# Nanobody mutants against an Undibacterium response regulator receiver domain-containing protein

The target was a response regulator receiver domain-containing protein from Undibacterium.

Target sequence, possibly a single domain: MINPLSENIYDSSPGNEASAQADTGLHILVVEDNQDLLEMLCEMLDLIGHHPMPAGSGERALELLQQRRYDVLLTDINLPKMSGIALGKQAVEDAPDMHIIFSSGHGAHIQTYVNFPCHVLTKPFELSQIQQILDGFK

Starting nanobody, numbered sequentially along the chain: QWQLVESGGGLVQAGGSLRLSCTASGFTISKYDVGWYRQTAGNEREWVAFIFSTGFIEYADSVKGRFTISRDNAKNTVYLQMNSLKPEDTAVYYCAADKILTELNAHWGQGTPVTVSS

A model of the two together, with the target as the first chain:
């Protein structure tokens, strides 16, 4: 490893963490009815520096949305008792600045039919795809 | 004042088809998100298909490719065309409408029973 005489070296290795600042992690409400997948998603988001809150149902997610604000809603579309799209609509109505990410098997066209900005992750997806989307919100 | 009425249920053999109707009175159905739900004995209701006021359509995985939701604004009616019916589709089918359809405070119909015999 090189000897860093100043913080302004152009070494693009793991770089610019030297000014570790206040927490820049996003508060993410994660909605997924499969408990094992929900736990894995939350662990992955925590690992990359965000603050996930799990919800095992759309109904639980609605309760949590009433209790506090979140930066991001990440929801599966196919929830047992409601569409995740309806959940996203409610979230945006209550908090217009919230970012919405839908997890879907076939979701590429959702963006053309909802009347709010959103992202779609098509299953199966990798952590890097989520990270890329979230980096765009900062 | 406002009311949803489901119709079109009945007894059908496996592999058959039925068309359910959900007719609104007292409000304009195209201004609302509308969903079909179903309930089997001893279970909670589950959603089947949604048509959003914008025209976006989404299906539960269990019915994709077999069921089609559509809307006829002139008749103030939403339809559920059910093809390739299976015994597992046996349920009471309900339609519901709301500005944002999350099951809570929705306008519900009274239900139309569907029985699929093997």
């Amino acid at each position: 490893m090189i000897n860093p005489l100043s913080e302004n070296i152009y070494d693009s290795s793991p770089g610019n963490e030297a000014s570790a600042q206040a927490d820049t992690g996003l508060h993410i409400l994660v909605v997924e009815d499969n408990q094992d997948l929900l736990e894995m998603l939350c662990e992955m988001l925590d690992l990359i520096g965000h603050h996930p809150m799990p919800a095992g149902s759309g109904e639980r997610a609605l309760e949590l949305l009433q209790q506090r604000r979140y930066d991001v809603l990440l929801t599966d579309i196919n929830l047992p008792k409601m569409s995740g799209i309806a959940l996203g609509k409610q979230a945006v109505e209550d908090a217009p600045d919230m970012h919405i990410i839908f997890s879907s098997g076939h979701g590429a066209h959702i963006q053309t039919y909802v009347n709010f900005p959103c992202h779609v992750l098509t299953k199966p997806f990798e952590l890097s795809q989520i990270q890329q989307i979230l980096d765009g919100f900062k | 004042q406002w009311q949803l009425v489901e119709s079109g249920g009945g007894l059908v053999q496996a592999g058959g088809s039925l068309r359910l109707s959900c007719t609104a009175s007292g409000f304009t159905i195209s201004k609302y998100d509308v969903g079909w739900y179903r309930q089997t004995a001893g279970n909670e209701r589950e959603w089947v298909a949604f048509i959003f006021s914008t025209g976006f359509i989404e299906y539960a995985d269990s019915v994709k490719g077999r069921f089609t939701i559509s809307r006829d604004n002139a008749k103030n009616t939403v339809y559920l065309q059910m093809n390739s019916l299976k015994p597992e589709d046996t349920a009471v089918y309900y339609c519901a409408a709301d500005k944002i359809l999350t099951e809570l405070n929705a306008h519900w119909g009274q239900g139309t029973p569907v029985t699929v015999s093997s």

Every structure and every statement about binding here came from computation, not from experiment.

1. The first mutant changed the nanobody's F to Y at position 52 in CDR2 and E to I at position 103 in CDR3, and was predicted to bind more weakly than the starting sequence. It added a ring hydroxyl and removed a negative charge, but neither sequence could be placed reliably on the target, so contacts offered no explanation.

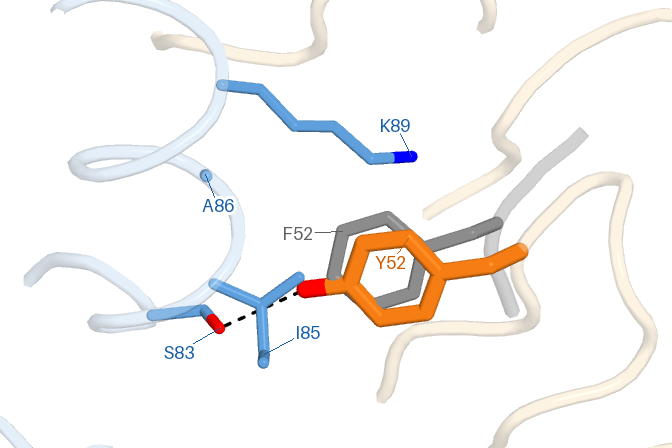
F to Y at nanobody position 52, with the old side chain in gray, the new one in orange and target residues S83, I85, A86 and K89 in blue. Only one of the repeated predictions is pictured each time, with dashes for its possible hydrogen bonds; the text follows the consensus of the predictions, so the two can differ.

2. Changing Y to H at position 59 in CDR2 and T to V at position 102 in CDR3 was predicted to impair binding. Valine kept threonine's shape without its hydroxyl, while histidine supplied a smaller, more polar ring. The binding geometry remained uncertain, and the starting nanobody stayed the parent sequence.

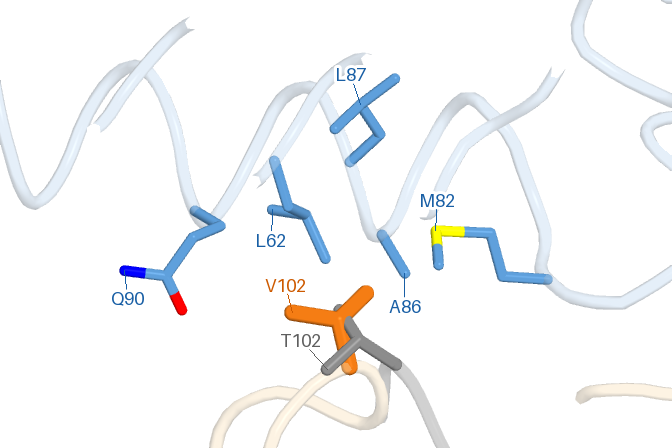
T to V at position 102, with target residues L62, M82, A86, L87 and Q90.

3. With T to N at position 54 in CDR2 and L to E at position 101 in CDR3, the nanobody was predicted to bind more weakly. Both loops became more polar, but without a trustworthy complex the cause was unclear.

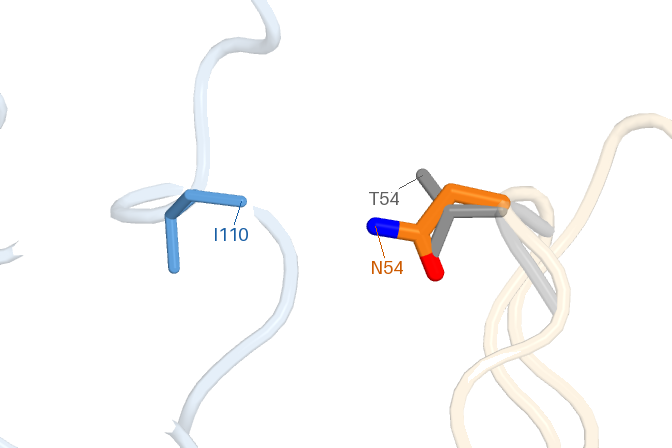
T to N at position 54, with target I110 and the old nanobody superimposed on the new pose.

4. Mutating F to N at position 50 in CDR2 and T to I at position 102 was predicted to improve binding. The nanobody now took up a credible position, with its I102 against target L62, A86 and Q90 and its N50 just grazing target S83. A larger nonpolar side chain plausibly suited that helical surface, although the paired mutations could not be separated. This mutant became the parent sequence.

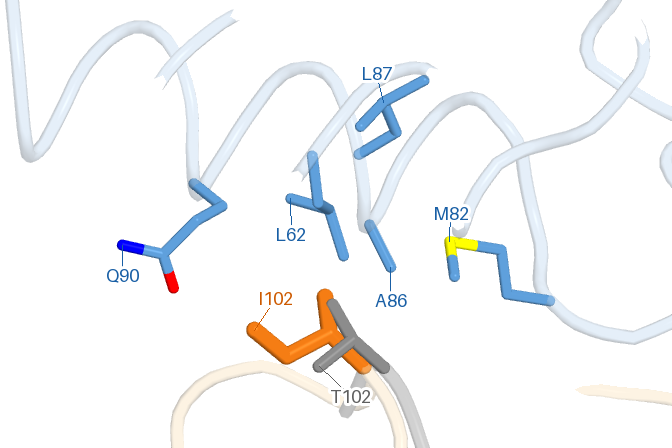
T to I at position 102, with target residues L62, M82, A86, L87 and Q90.

5. A mutant carrying F to L at position 52 and F to Y at position 56, both in CDR2, was predicted to bind more tightly. Nanobody F52 had rested on target I85 and K89, whereas leucine only brushed those residues and Y113. Nanobody Y56 kept the old ring's packing against target I85 and Y113 and added A108 and I110. The broader hydrophobic contact may have outweighed the lighter touch at 52. Both mutations were carried forward.

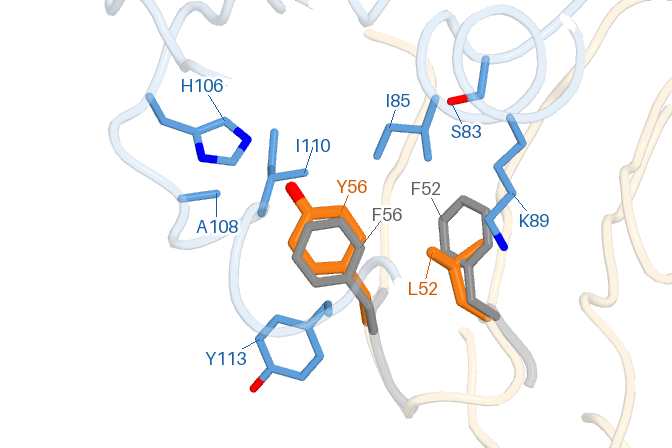
F to Y at position 56 and F to L at position 52, with target residues including I85, K89, A108, I110 and Y113.

6. Together, N to L at position 50 and E to N at position 58 in CDR2 were predicted to impair binding severely. In the parent sequence, N50 had lain at the edge of target S83 and E58 had hydrogen-bonded to it. The shorter, neutral asparagine might not have reached as far, but the mutant gave no dependable complex in which to check. The parent sequence was kept.

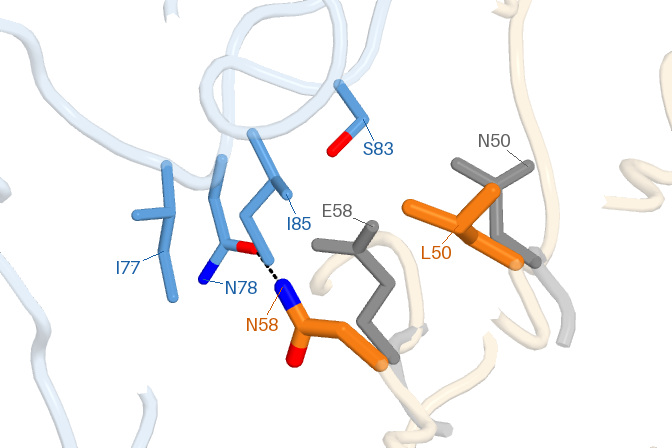
E to N at position 58 and N to L at position 50, with target residues I77, N78, S83 and I85.

7. The next mutant combined T to M at position 54 with L to I at position 101 and was predicted to bind far more weakly, with no well-defined placement. Nanobody T54 had leaned on target Y113 and hydrogen-bonded to its backbone, whereas L101 had scarcely met target A86. Losing the threonine hydroxyl was a reasonable suspect, though branching closer to the backbone at 101 could also have disturbed CDR3.

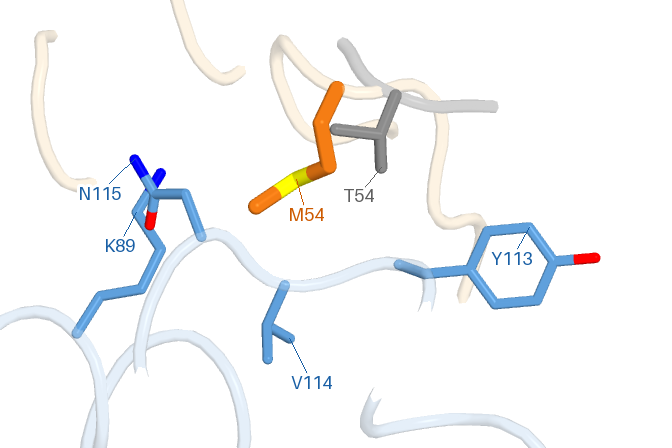
T to M at position 54, with target residues K89, Y113, V114 and N115.

8. Changing Y to F at position 56 and L to F at position 101 was predicted to impair binding greatly. Nanobody Y56 had covered target I85, A108, I110 and Y113, but the mutant could not be positioned with confidence. Since phenylalanine at 56 had been compatible with a defined complex in mutant 4, the bulky ring at 101, where leucine had skimmed target A86, seemed the likelier problem.

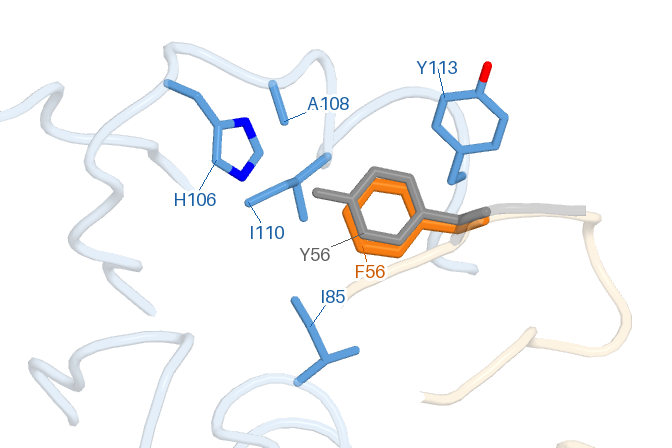
Y to F at position 56, with target residues I85, H106, A108, I110 and Y113.

9. With E to Y at position 58 and I to S at position 102, the nanobody was predicted to bind much more weakly and had no reliable orientation. Its I102 had nestled among target L62, M82, A86 and Q90, a largely nonpolar patch that a small, polar serine would probably fill poorly. Tyrosine also replaced the carboxylate that had bonded to target S83, so either mutation could have contributed.

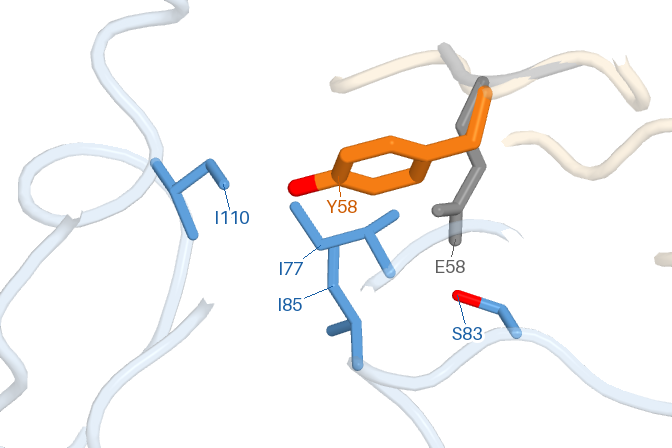
E to Y at position 58, with target residues I77, S83, I85 and I110 and the mutant overlaid on the parent sequence's pose.

10. Mutating G to V at position 55 and E to L at position 58, both in CDR2, was predicted to impair binding sharply. Nanobody G55 had made glancing contact with target Y113, and valine may have crowded that spot or strained the loop. Leucine's side chain could not reproduce the hydrogen bond to target S83. No convincing complex emerged to test either idea.

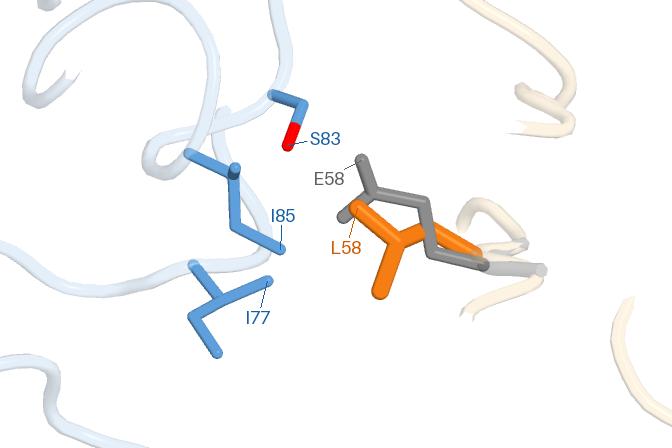
E to L at position 58, with target residues I77, S83 and I85 and the mutant overlaid on the parent sequence's pose.

11. A mutant with D to Q at position 33 in CDR1 and Y to K at position 56 was predicted to bind far more weakly, and its contacts could not be assigned. Nanobody D33 had formed a salt bridge with target K89, which neutral glutamine could not preserve. Lysine brought a charge where tyrosine had lain across the hydrophobic patch around target I85 and I110. Both were plausible costs.

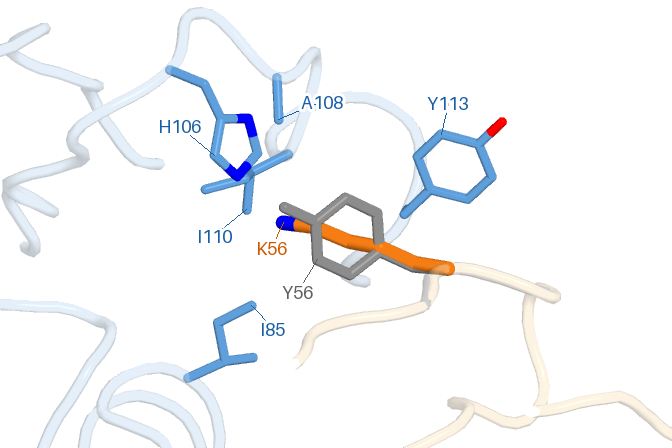
Y to K at position 56, with target residues I85, H106, A108, I110 and Y113 and the mutant overlaid on the parent sequence's pose.

12. In CDR3, I to V at position 100 and L to M at position 101 were together predicted to impair binding heavily, leaving no credible complex. Nanobody I100 had stretched along the target helix over A86, K89, Q90 and E93. Trimming it may have loosened that fit, although an effect of the flexible methionine near target A86 could not be excluded.

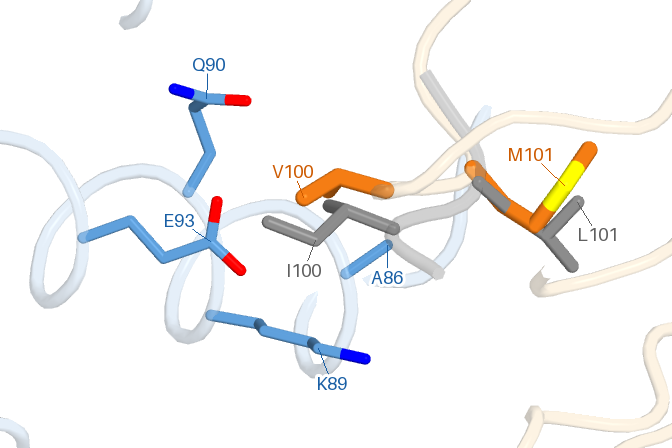
I to V at position 100 and L to M at position 101, with target residues A86, K89, Q90 and E93.

13. Pairing Y to F at position 56 with K to E at position 99 in CDR3 gave a mutant that was predicted to bind more weakly. Nanobody F56 held on to target I85, I110 and Y113 but lost A108. Glutamate at 99, like lysine before it, only grazed target K89, so the charge reversal bought no salt bridge. The decline was milder than in mutant 8, consistent with F101 having added to the damage there. Mutant 5 remained the parent sequence.

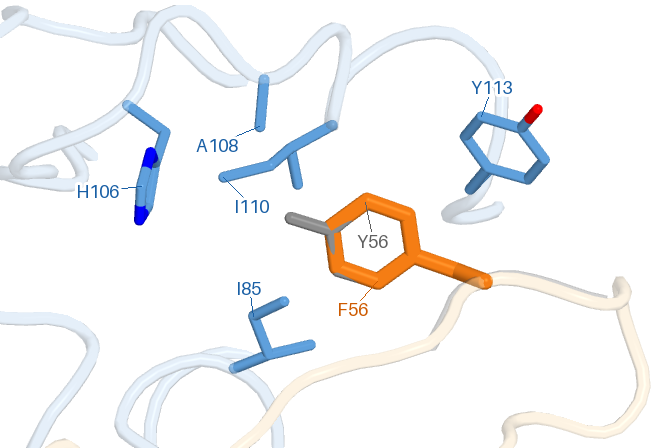
Y to F at position 56, shown alongside target I85, H106, A108, I110 and Y113.

14. Changing Y to V at position 56 and I to E at position 100 was predicted to impair binding severely, and the placement became uncertain. Valine was probably too small to span the target surface from I85 to Y113 as the ring had. Glutamate put a negative charge where isoleucine had packed beside target A86 and E93, possibly adding repulsion to lost packing.

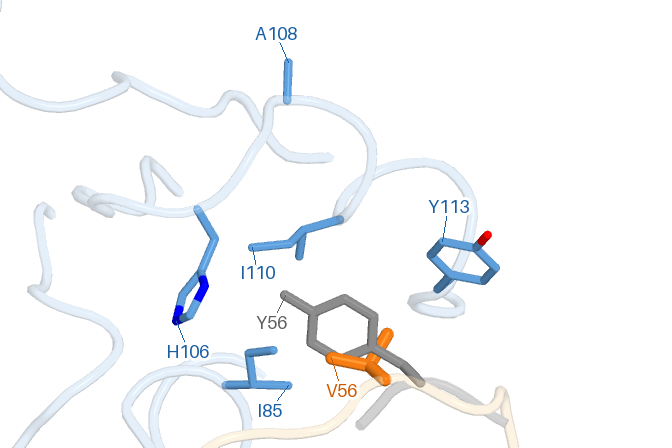
Y to V at position 56, with target residues I85, H106, A108, I110 and Y113.

15. With N to F at position 50, restoring the starting residue, and D to G at position 98 in CDR3, the nanobody was predicted to bind more tightly. Where asparagine had hardly reached target S83, phenylalanine lay against both S83 and I85. Neither residue at 98 made lasting target contact, so any effect there was presumably indirect. Nanobody W47 gained packing against target P80 and a hydrogen bond to the L79 backbone while leaving S83. Nanobody E58 traded its hydrogen bond to target S83 for packing against I77, and nanobody Y56 lost target A108. The interface seemed to have resettled, and both mutations were kept.

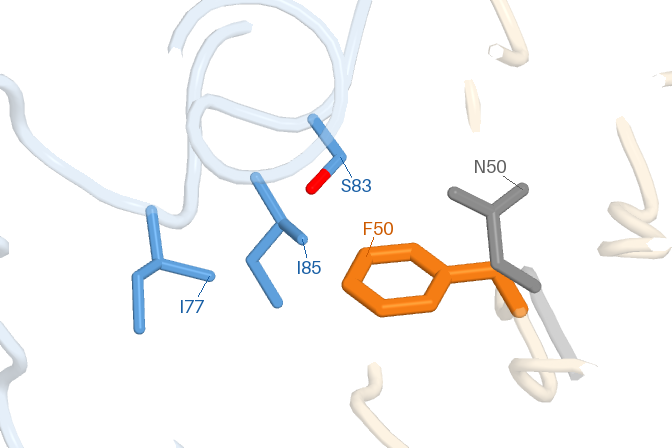
N to F at position 50, with target residues I77, S83 and I85.

Mutant 15 was the best of the series and was predicted to bind far more tightly than the starting nanobody, although its interface was modelled with only moderate confidence. It differed from the start by carrying L52, Y56, G98 and I102.

Its sequence: QWQLVESGGGLVQAGGSLRLSCTASGFTISKYDVGWYRQTAGNEREWVAFILSTGYIEYADSVKGRFTISRDNAKNTVYLQMNSLKPEDTAVYYCAAGKILIELNAHWGQGTPVTVSS

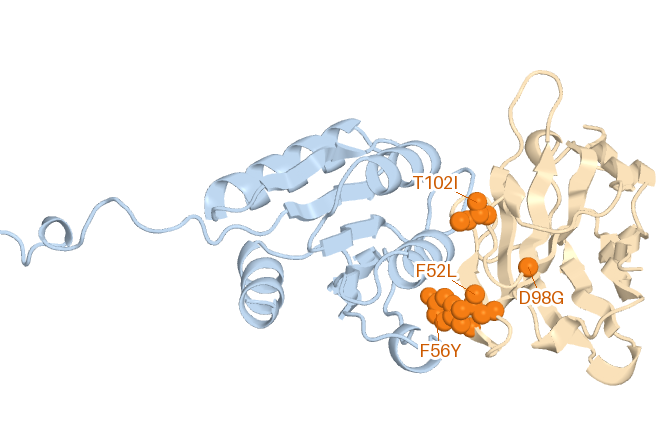
The whole final complex, with the target in pale blue, the nanobody in pale orange and side chains that differ from the start as orange spheres.

The predictions favored a binder that covered the target's helices with hydrophobic side chains. In CDR3, that meant isoleucine at 100 against target A86, K89 and Q90, and at 102 against L62 and Q90. In CDR2, it meant phenylalanine at 50 and leucine at 52 beside target I85, with tyrosine at 56 spanning I85, I110 and Y113.

Polar contacts surrounded this packing. Nanobody D33 and framework E44 formed salt bridges with target K89 and K81, respectively, while nanobody T54 hydrogen-bonded to the backbone of target Y113 and framework K64 to target H106. Framework W47 laid a large aromatic side chain along the target loop from N78 to M82.

The predictions disfavored small or charged residues at nanobody position 56, a shorter or acidic residue at 100, serine at 102, and replacement of D33, T54, G55 or L101. Every mutant that replaced E58 also fared much worse, although its hydrogen bond to target S83 was absent from the best design and so was unlikely to be the whole reason. Because all mutations came in pairs, these preferences at single positions remained inferences.